Researcher: The target is the ribosomal silencing factor RsfS: MKGKNDLELEKEVSSIVNIIEDKKGQDIKVYDMRGRSPFFDYSILCTGSSSRNIEAIASDIKKSLTNIRNVEGLEECNWVLIDGGDIIVSVFSKDAREYYQLDAFYSGVNGNQTEEEID

The starting design is an antibody Fv, numbered sequentially along each chain: VH: QITLKESGPTLVKPTQTLTLTCSFSGFSLDTDEVAVGWIRQPPGKALEWLALIYSFDYTVHTTSLKTRLTISKDTSKNQVVLTMTNMDPVDTATYYCARSNLLPAYLPRAFDIWGQGTTVTVSS VL: ELVLTQPPSVSAAPGQKVTISCSGSSSKIALHLVSWYQQLPGTAPKLLIYDNKKRPSGIPDRFSGSKSGTSATLGITGLQTGDEADYYCGTSGGYNGVGVFGGGTELTVL

Structure prediction before any mutation:
């Protein structure tokens, strides 16, 4: 856990969700990873409708985050990954989001599932 | 310096269980954003991806072998263990362990450091 | 279920350029991060290219990678006899993290 309390983190997450909504981002999912990940507290996923929309969403999120460690623009994959330390934000195209299946991965990382145990 | 080394039996009979150990140094499966995987290569054939274990205990197995494979770690010993049940002569191969760095979204990248491999023969 | 297809062999003379292709069975390979490995005879594979086109430290710039459409390409310029090896493309998967390797390409330097 990095040094923010839960209330501060939840306010920052809500601010990011509002930015995504204002830019017409779709399928917003917030994954609480506290106690499940040693590296970050929240992962936020959303879908942009075009490359320009993805860039617009990502640009505004970068302005809002106070501690950006890295931004990965995977041009061939239509995915912008913004590493804010405690909060990770992924802005996908629809095709990239369906392919990488991070929604299912974050749901499964609860530590109690393997593929062999899910039948 | 980062190293990985495979160890285990070189000869196994059909139906037996194979247990291989990957001993590594220069990184930590507790604190680093990494994963360790197993890859095999039958003589004269292509590389085959088998399994991966993340620093946060998530595991993935190739679909065709998932009922036969178990991958685990002992971070106090810097070891990863692969267990494969019901061995068959077609499982004769060189087995490698390798490290993968993770993207911040926990997606594995390429295998950047490999062990030298251990050859396992499955024969009566 | 992604399958990566490589030509079984390629050859060229010392000093020349060669390319090795890696074709995906799925139109979605454009979303994959492709890596390339060199395997010298009797040795473990060695990473040459990751994330489609990036070189690890210590890999000379005569090795290059690119990806376009449903295909990835490893380029090797200034061929040397020491480049005779098997070359593999590979990906890491999505949700499952399941990776795949191509069938491999044997490079002969004549």
């Amino acid at each position: 856990m990095k040094g923010k309390n839960d209330l501060e983190l939840e306010k920052e997450v809500s601010s990011i969700v509002n930015i995504i909504e204002d830019k017409k981002g779709q399928d917003i999912k917030v994954y609480d990873m506290r106690g499940r990940s040693p590296f970050f507290d929240y992962s936020i996923l959303c879908t942009g409708s075009s490359s320009r929309n993805i860039e617009a969403i990502a640009s505004d999120i970068k302005k809002s985050l106070t501690n950006i460690r890295n931004v990965e623009g995977l041009e061939e994959c239509n995915w912008v990954l913004i590493d804010g330390g405690d909060i990770i934000v992924s802005v996908f195209s629809k095709d990239a989001r369906e392919y990488y299946q991070l929604d299912a991965f974050y749901s499964g990382v609860n530590g109690n599932q393997t593929e062999e145990e899910i039948d | 310096q980062i190293t990985l080394k495979e160890s285990g039996p070189t000869l196994v009979k059909p139906t037996q269980t194979l247990t291989l150990t990957c001993s590594f140094s220069g990184f930590s499966l507790d604190t680093d954003e990494v994963a360790v995987g197993w890859i095999r290569q039958p003589p004269g054939k292509a590389l085959e991806w088998l399994a991966l274990i993340y620093s946060f205990d998530y595991t993935v197995h190739t679909t065709s072998l998932k009922t036969r494979l178990t991958i685990s770690k002992d971070t106090s010993k810097n070891q990863v263990v692969l267990t494969m049940t019901n061995m068959d002569p077609v499982d004769t191969a060189t087995y490698y362990c390798a490290r993968s760095n993770l993207l911040p979204a926990y997606l594995p990248r390429a295998f950047d450091i490999w062990g030298q491999g251990t050859t396992v023969t499955v024969s009566s | 279920e992604l399958v990566l297809t490589q030509p079984p062999s390629v050859s060229a003379a010392p000093g020349q350029k060669v390319t090795i292709s890696c074709s995906g069975s799925s139109s979605k390979i454009a979303l994959h991060l492709v890596s390339w490995y060199q395997q010298l005879p009797g040795t473990a594979p060695k990473l040459l290219i990751y994330d489609n086109k990036k070189r690890p430290s210590g890999i000379p710039d005569r090795f290059s990678g690119s990806k376009s459409g449903t295909s990835a390409t490893l380029g090797i310029t200034g061929l040397q006899t020491g480049d005779e090896a098997d070359y593999y493309c590979g990906t890491s998967g999505g949700y499952n993290g399941v990776g795949v390797f191509g069938g491999g390409t044997e490079l002969t330097v004549l």

How does it sit?

Modeller: None of these binders has been made or tested, so all structures and outcomes are predictions. In CDR-H3, heavy Pro104 rests on target Leu81 and Asp83, heavy Ala105 and Leu107 meet target Trp79, and heavy Arg109 forms a salt bridge with target Glu72. Heavy Tyr106 hydrogen-bonds to target Ser37 and lies among target Phe39, Phe40 and Phe105. Heavy Tyr54 and Tyr58 also touch target Phe105, while the light chain gathers around target Tyr99 and Tyr100.

Researcher: What does heavy E33D, in CDR-H1, do?

Modeller: Predicted binding is about the same, so the starting design remains the parent sequence. Both glutamate and aspartate lie against target Phe39, and shortening the side chain preserves its charge as well as that contact.

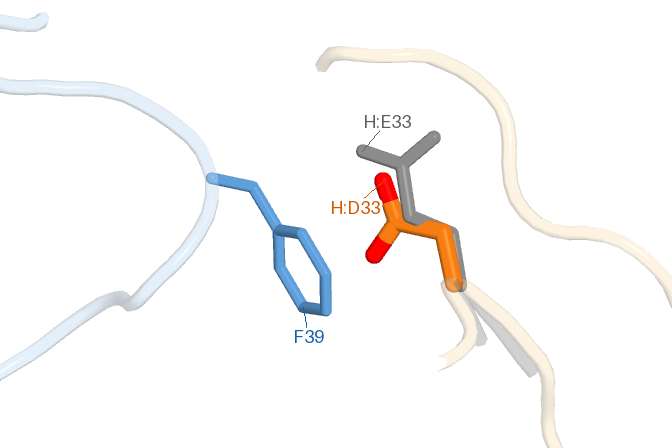
Heavy E33D beside target Phe39, with the old side chain gray, the new one orange and the target blue. Here and below, any dashes link polar atoms that lie close in one sampled model; a bond that most other predictions lack is treated as absent in the text.

Researcher: And heavy T59N in CDR-H2 with light Y95T in CDR-L3?

Modeller: This mutant is a comparable predicted binder, and neither edit is kept. Heavy position 59 has no lasting contact either way. Light Tyr95 touches target Gln101 and Phe105 and shares a backbone hydrogen bond with target Tyr100, whereas threonine only grazes target Tyr99 and Gln101. The contacts don't explain why that loss costs so little.

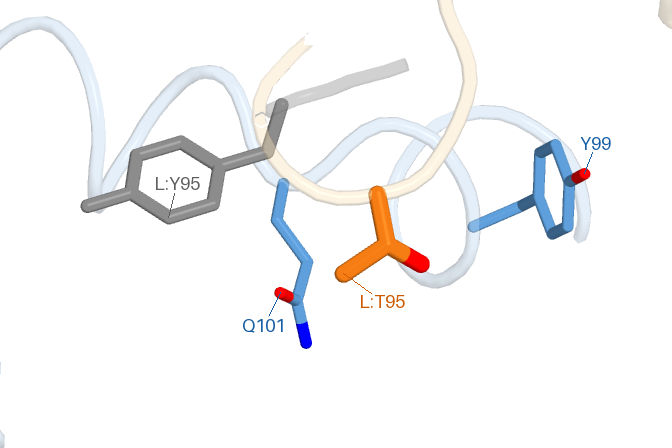
Light Y95T near target Tyr99 and Gln101, with the old binder laid onto the new pose.

Researcher: What about heavy A105S in CDR-H3 with light G97Y in CDR-L3?

Modeller: The mutant is a better predicted binder and becomes the parent sequence. Serine keeps alanine's contact with target Trp79. Light Tyr97 reaches target Tyr99 where glycine had no steady partner, and light Asn96 gains a hydrogen bond to target Gln101. Added aromatic packing or the new serine hydroxyl could help, but this pair cannot separate them.

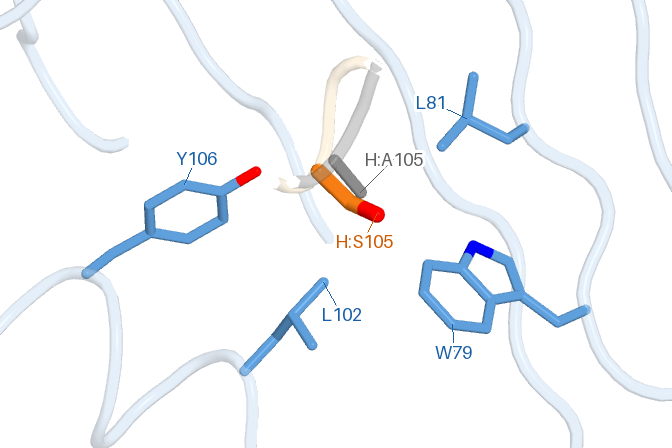
Heavy A105S with target Trp79, Leu81, Leu102 and Tyr106.

Researcher: How does heavy F56D in CDR-H2 fare with light Y95F?

Modeller: It is expected to be a much weaker binder and is dropped. In the parent sequence, heavy Phe56 covers target Pro38 and Phe39, and light Tyr95 meets target Tyr100, Leu102 and Phe105. The mutant cannot be placed reliably, so its contacts are unknown. A carboxylate may suit that nonpolar patch poorly, though either edit could be responsible.

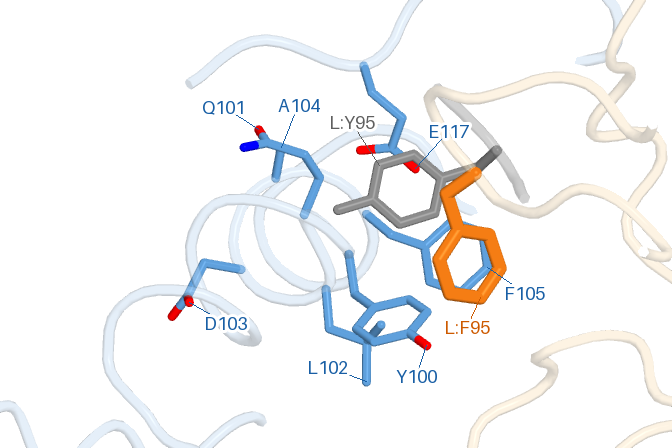
Light Y95F with target residues including Tyr100, Leu102 and Phe105.

Researcher: Take light L31G in CDR-L1 with light G94S in CDR-L3.

Modeller: That pair is computed to be unfavorable, and the parent sequence stays. Glycine retains the backbone hydrogen bond to target Tyr100 but gives up leucine's packing against target Asn78, Ala96 and Tyr99. Light Ser94 newly touches target Tyr99 and Tyr100 and bonds to the former's backbone, yet light Tyr95 loses target Tyr100 and light Tyr97 loses target Tyr99. The losses seem to outweigh the gains.

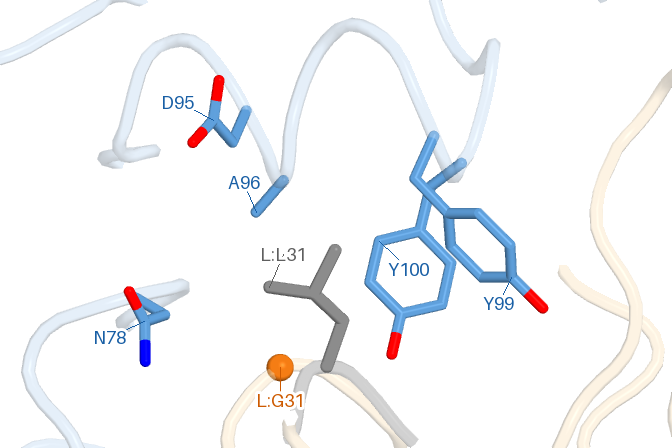
Light L31G with target Asn78, Asp95, Ala96, Tyr99 and Tyr100.

Researcher: What happens with heavy F56L and light L31R?

Modeller: They give a poorer predicted binder and are not kept. Heavy Leu56 only brushes target Arg36, Pro38 and Phe105, where the ring sat against target Pro38 and Phe39. Light Arg31 keeps the backbone bond and lies along target Tyr99 and Tyr100, but leaves target Asn78 and Ala96. Light Tyr95 also loses target Tyr100. Looser packing on either chain could account for the decline.

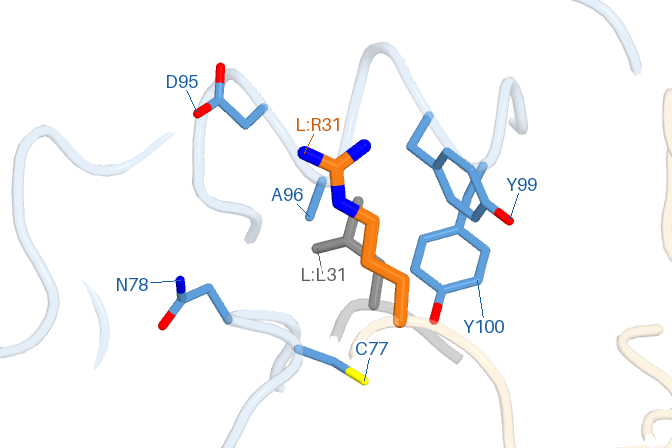
Light L31R with target residues including Asn78, Ala96, Tyr99 and Tyr100.

Researcher: And light L31R with light N96G, in CDR-L3?

Modeller: This combination is computed to be strongly unfavorable and is discarded. Its pose is too uncertain to assign contacts. Glycine removes the amide that bonds to target Gln101, and arginine puts a charge where leucine fits against target Ala96 and Tyr99. Either might contribute.

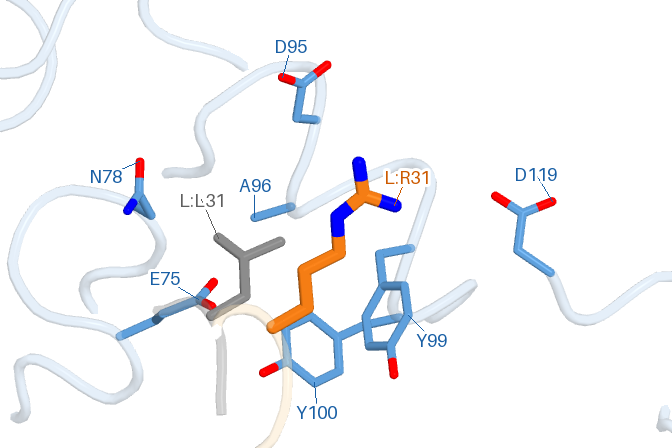
Light L31R with target residues including Glu75, Asn78, Ala96 and Tyr99.

Researcher: What does light H32M, in CDR-L1, do alone?

Modeller: It is expected to make a stronger binder, so it joins the parent sequence. Histidine both touches and hydrogen-bonds to target Tyr99, while methionine keeps only the packing. A flexible, nonpolar side chain may fit that ring well enough to outweigh the lost bond.

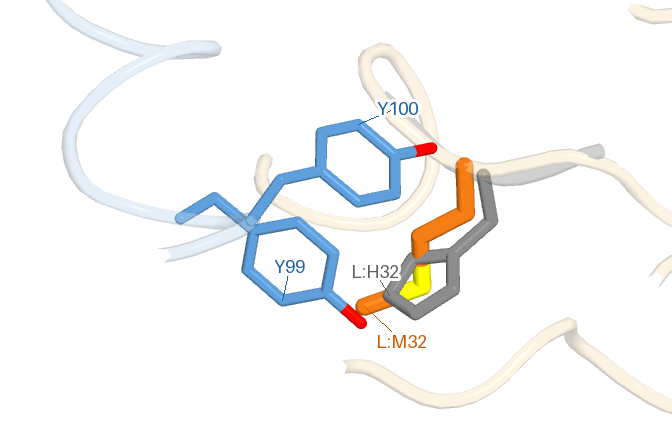
Light H32M beside target Tyr99 and Tyr100.

Researcher: How about heavy E33R?

Modeller: The mutant is a poorer predicted binder and is set aside. Arginine rests on target Phe39 just as glutamate does. The charge reverses, but the contacts offer no clear reason for the result.

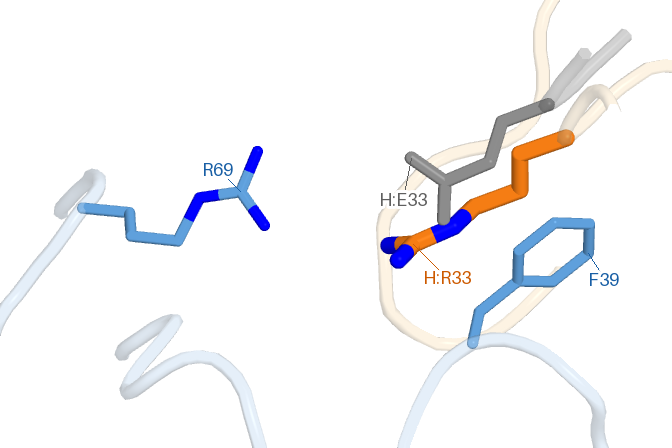
Heavy E33R with target Phe39 and Arg69.

Researcher: What if light Y97G restores the original glycine?

Modeller: The edit is computed to be roughly neutral, and tyrosine stays. Glycine loses both the packing against target Tyr99 and a hydrogen bond to its backbone, so these appear dispensable here. Heavy A105S may therefore have mattered in the earlier pair, although light Met32 has since changed the surroundings.

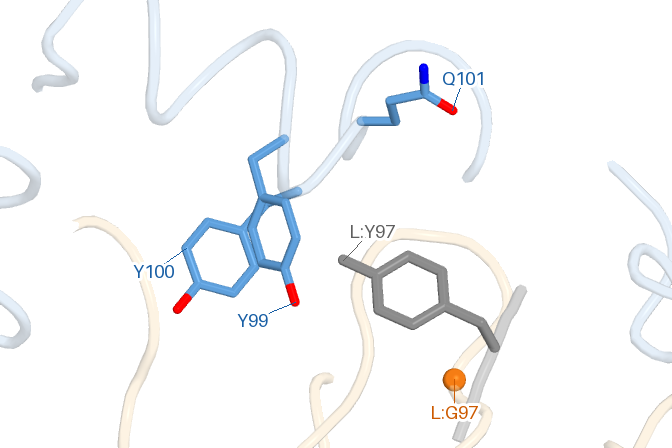
Light Y97G with target Tyr99, Tyr100 and Gln101.

Researcher: And heavy D57S, in CDR-H2?

Modeller: Expected binding hardly moves, and the parent sequence is unchanged. Both aspartate and serine merely skim target Gln113, which fits a peripheral position where charge matters little.

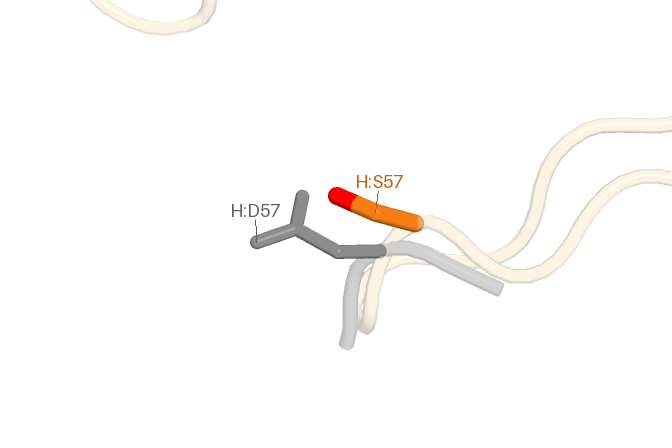
Heavy D57S, with no target residue near enough to be drawn.

Researcher: What about light Y95T by itself?

Modeller: It gives a similar predicted binder and is not adopted. Tyrosine lies against target Leu102 and Phe105, while threonine makes only glancing contact with target Tyr99 and Gln101. As in the earlier pair, the ring seems to be optional.

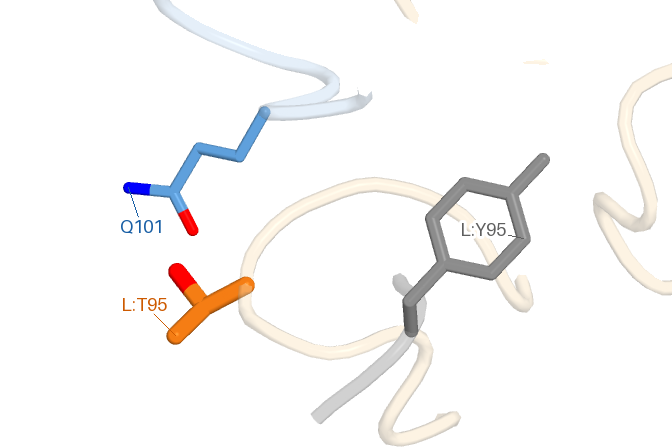
Light Y95T near target Gln101, with the old binder overlaid on the new pose.

Researcher: How does light L31Y fare?

Modeller: A weaker binder is expected, so leucine stays. Both side chains touch target Asn78, Asp95, Ala96 and Tyr99, and the backbone bond to target Tyr100 persists, so the contacts don't explain it. Since the glycine and arginine mutants also fall behind, albeit with other edits, leucine's size and shape may suit this spot.

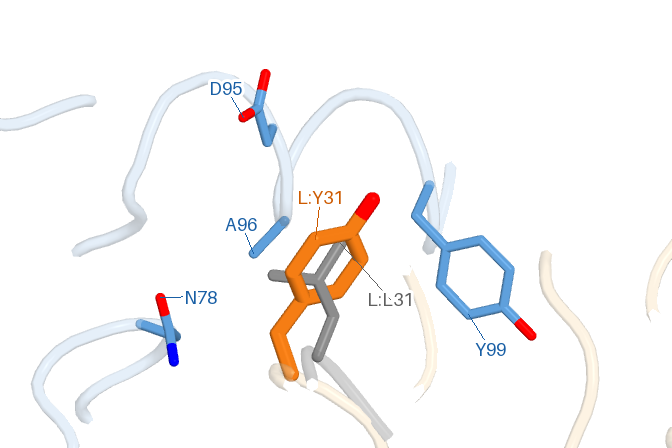
Light L31Y with target Asn78, Asp95, Ala96 and Tyr99.

Researcher: Take heavy E33R with heavy L107N, in CDR-H3.

Modeller: This mutant is a far better predicted binder, and both edits enter the parent sequence. Heavy position 33 still meets target Phe39. Heavy Asn107 keeps leucine's contact with target Trp79 but releases target Tyr100. The binder shifts: heavy Phe56 gains target Arg36, heavy Ser105 gains target Leu81 and light Tyr97 gains target Tyr100, while heavy Pro104 leaves target Ile88 and light Leu31 leaves target Tyr99.

Heavy E33R alone is computed to be unfavorable in the same background, so adding L107N makes the difference, perhaps because a polar side chain lets the loop settle differently. Whether it needs the arginine is unknown.

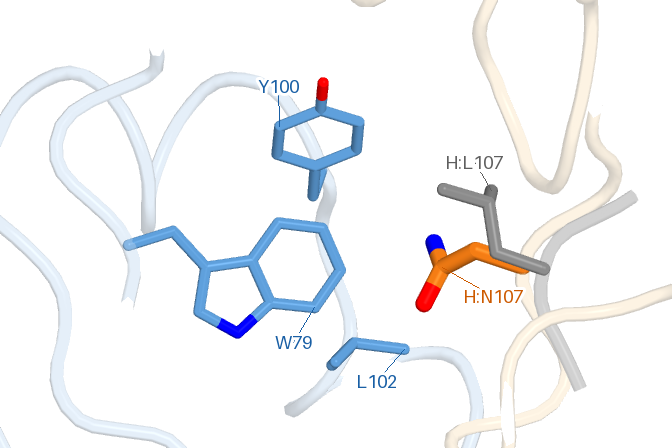
Heavy L107N with target Trp79, Tyr100 and Leu102.

Researcher: What about heavy P104L in CDR-H3 with light L33I in CDR-L1?

Modeller: The pair is computed to be very unfavorable and is dropped. Heavy Leu104 keeps target Asp83 but trades target Leu81 for Ile88. Light Ile33 loses leucine's contact with target Cys77 and scarcely reaches target Tyr100. As the binder moves, heavy Ser105 regains target Trp79 and light Leu31 regains target Tyr99, but heavy Tyr54, Phe56 and Leu103 lose target Phe105, Arg36 and Glu72, respectively. Proline's rigidity may support the loop, though neither edit is isolated.

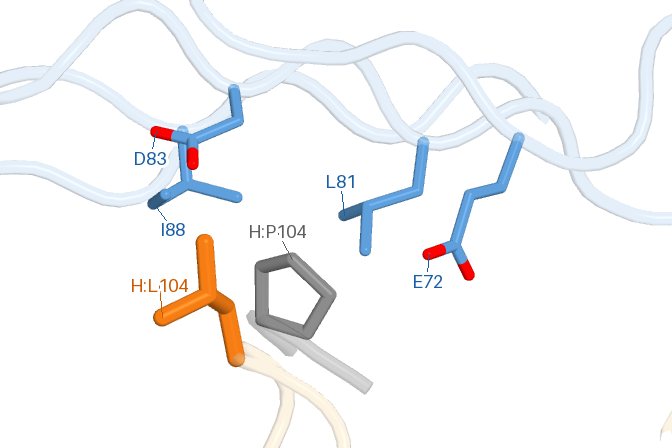
Heavy P104L with target Glu72, Leu81, Asp83 and Ile88.

Researcher: And heavy Y54K, in CDR-H2?

Modeller: It makes a much poorer predicted binder, so tyrosine stays. Its ring sits against target Phe105, whereas lysine finds no stable partner. Heavy Phe56 also loses target Arg36 and Phe105. Heavy Pro104 gains target Ile88, and heavy Ser105 exchanges target Leu81 for Trp79 and Leu102, apparently without compensating. A flexible, charged chain probably cannot replace a ring at this aromatic patch.

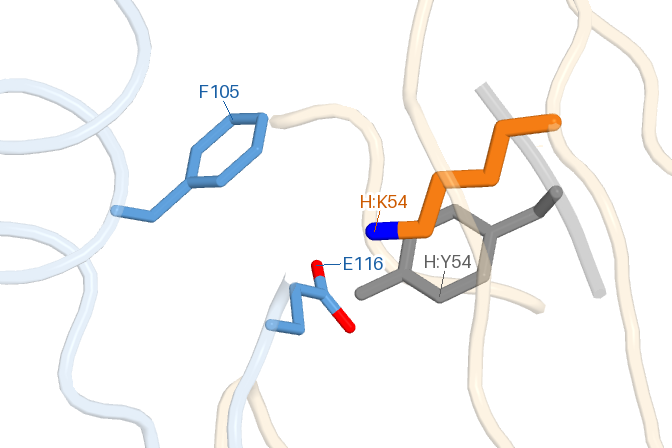
Heavy Y54K with target Phe105 and Glu116.

Researcher: How does heavy R33W fare with heavy Y106K, in CDR-H3?

Modeller: The mutant is expected to be a far weaker binder and is not kept. Tryptophan extends arginine's contact with target Phe39 to Phe40 and Phe105. Lysine, however, loses tyrosine's packing against those rings and its hydrogen bond to target Ser37. In the altered pose, light Tyr95 gains target Gln101, but heavy Leu103, Pro104 and Ser105 lose target Glu72, Asp83 and Leu81, respectively. Losing the tyrosine is a plausible cause, though tryptophan's bulk could also interfere.

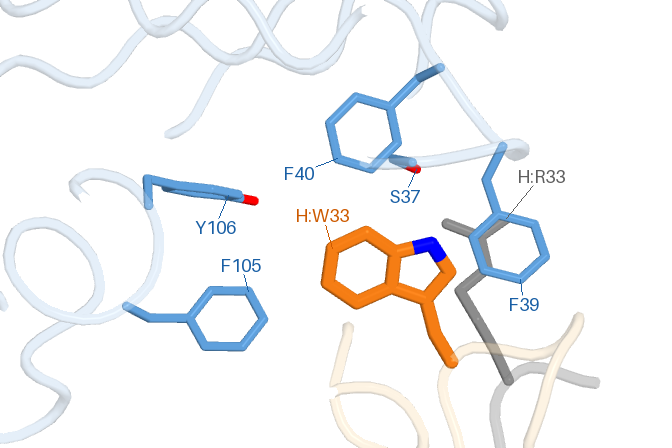
Heavy R33W with target Ser37, Phe39, Phe40, Phe105 and Tyr106.

Researcher: Which design is best overall?

Modeller: The one carrying heavy E33R, A105S and L107N with light H32M and G97Y. It is a far better predicted binder than the start, with a confidently modelled interface.

Its sequence is: VH: QITLKESGPTLVKPTQTLTLTCSFSGFSLDTDRVAVGWIRQPPGKALEWLALIYSFDYTVHTTSLKTRLTISKDTSKNQVVLTMTNMDPVDTATYYCARSNLLPSYNPRAFDIWGQGTTVTVSS VL: ELVLTQPPSVSAAPGQKVTISCSGSSSKIALMLVSWYQQLPGTAPKLLIYDNKKRPSGIPDRFSGSKSGTSATLGITGLQTGDEADYYCGTSGGYNYVGVFGGGTELTVL

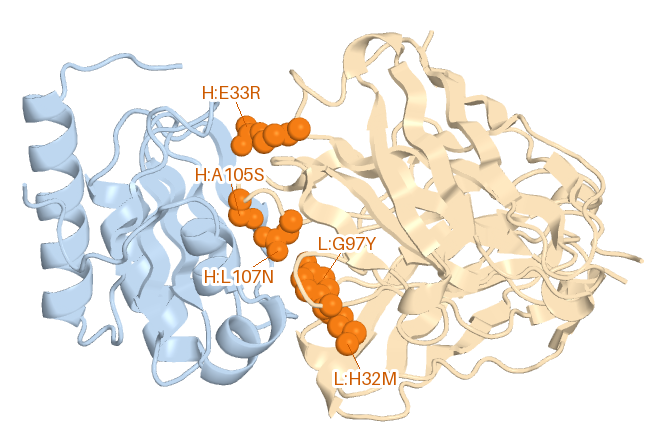
The final complex, with the target pale blue, the binder pale orange and side chains that differ from the start as orange spheres.

Researcher: What does this target want from a binder?

Modeller: The predictions favor aromatic side chains around target Phe39, Phe40 and Phe105. Heavy Tyr54 has the clearest support, heavy Phe56 and Tyr106 are backed by paired edits, and heavy Tyr58 by contacts alone. Over target Trp79 and Leu81, the favored loop has heavy Leu103, rigid Pro104, small Ser105 and polar Asn107, the last accompanied by heavy Arg33.

Around target Ala96 and Tyr99, the predictions prefer medium-sized nonpolar residues, light Leu31 and Met32. The final model also pairs heavy Arg109 and light Lys54 with target Glu72, and light Lys53 with target Glu76, although no edit probes those salt bridges.

Heavy position 57 and light positions 95 and 97 tolerate smaller residues. The predictions argue against replacing the heavy chain's contacting rings with charged side chains, against exchanging light Leu31 and, less certainly, against removing heavy Pro104 or the hydrogen-bonding amide of light Asn96.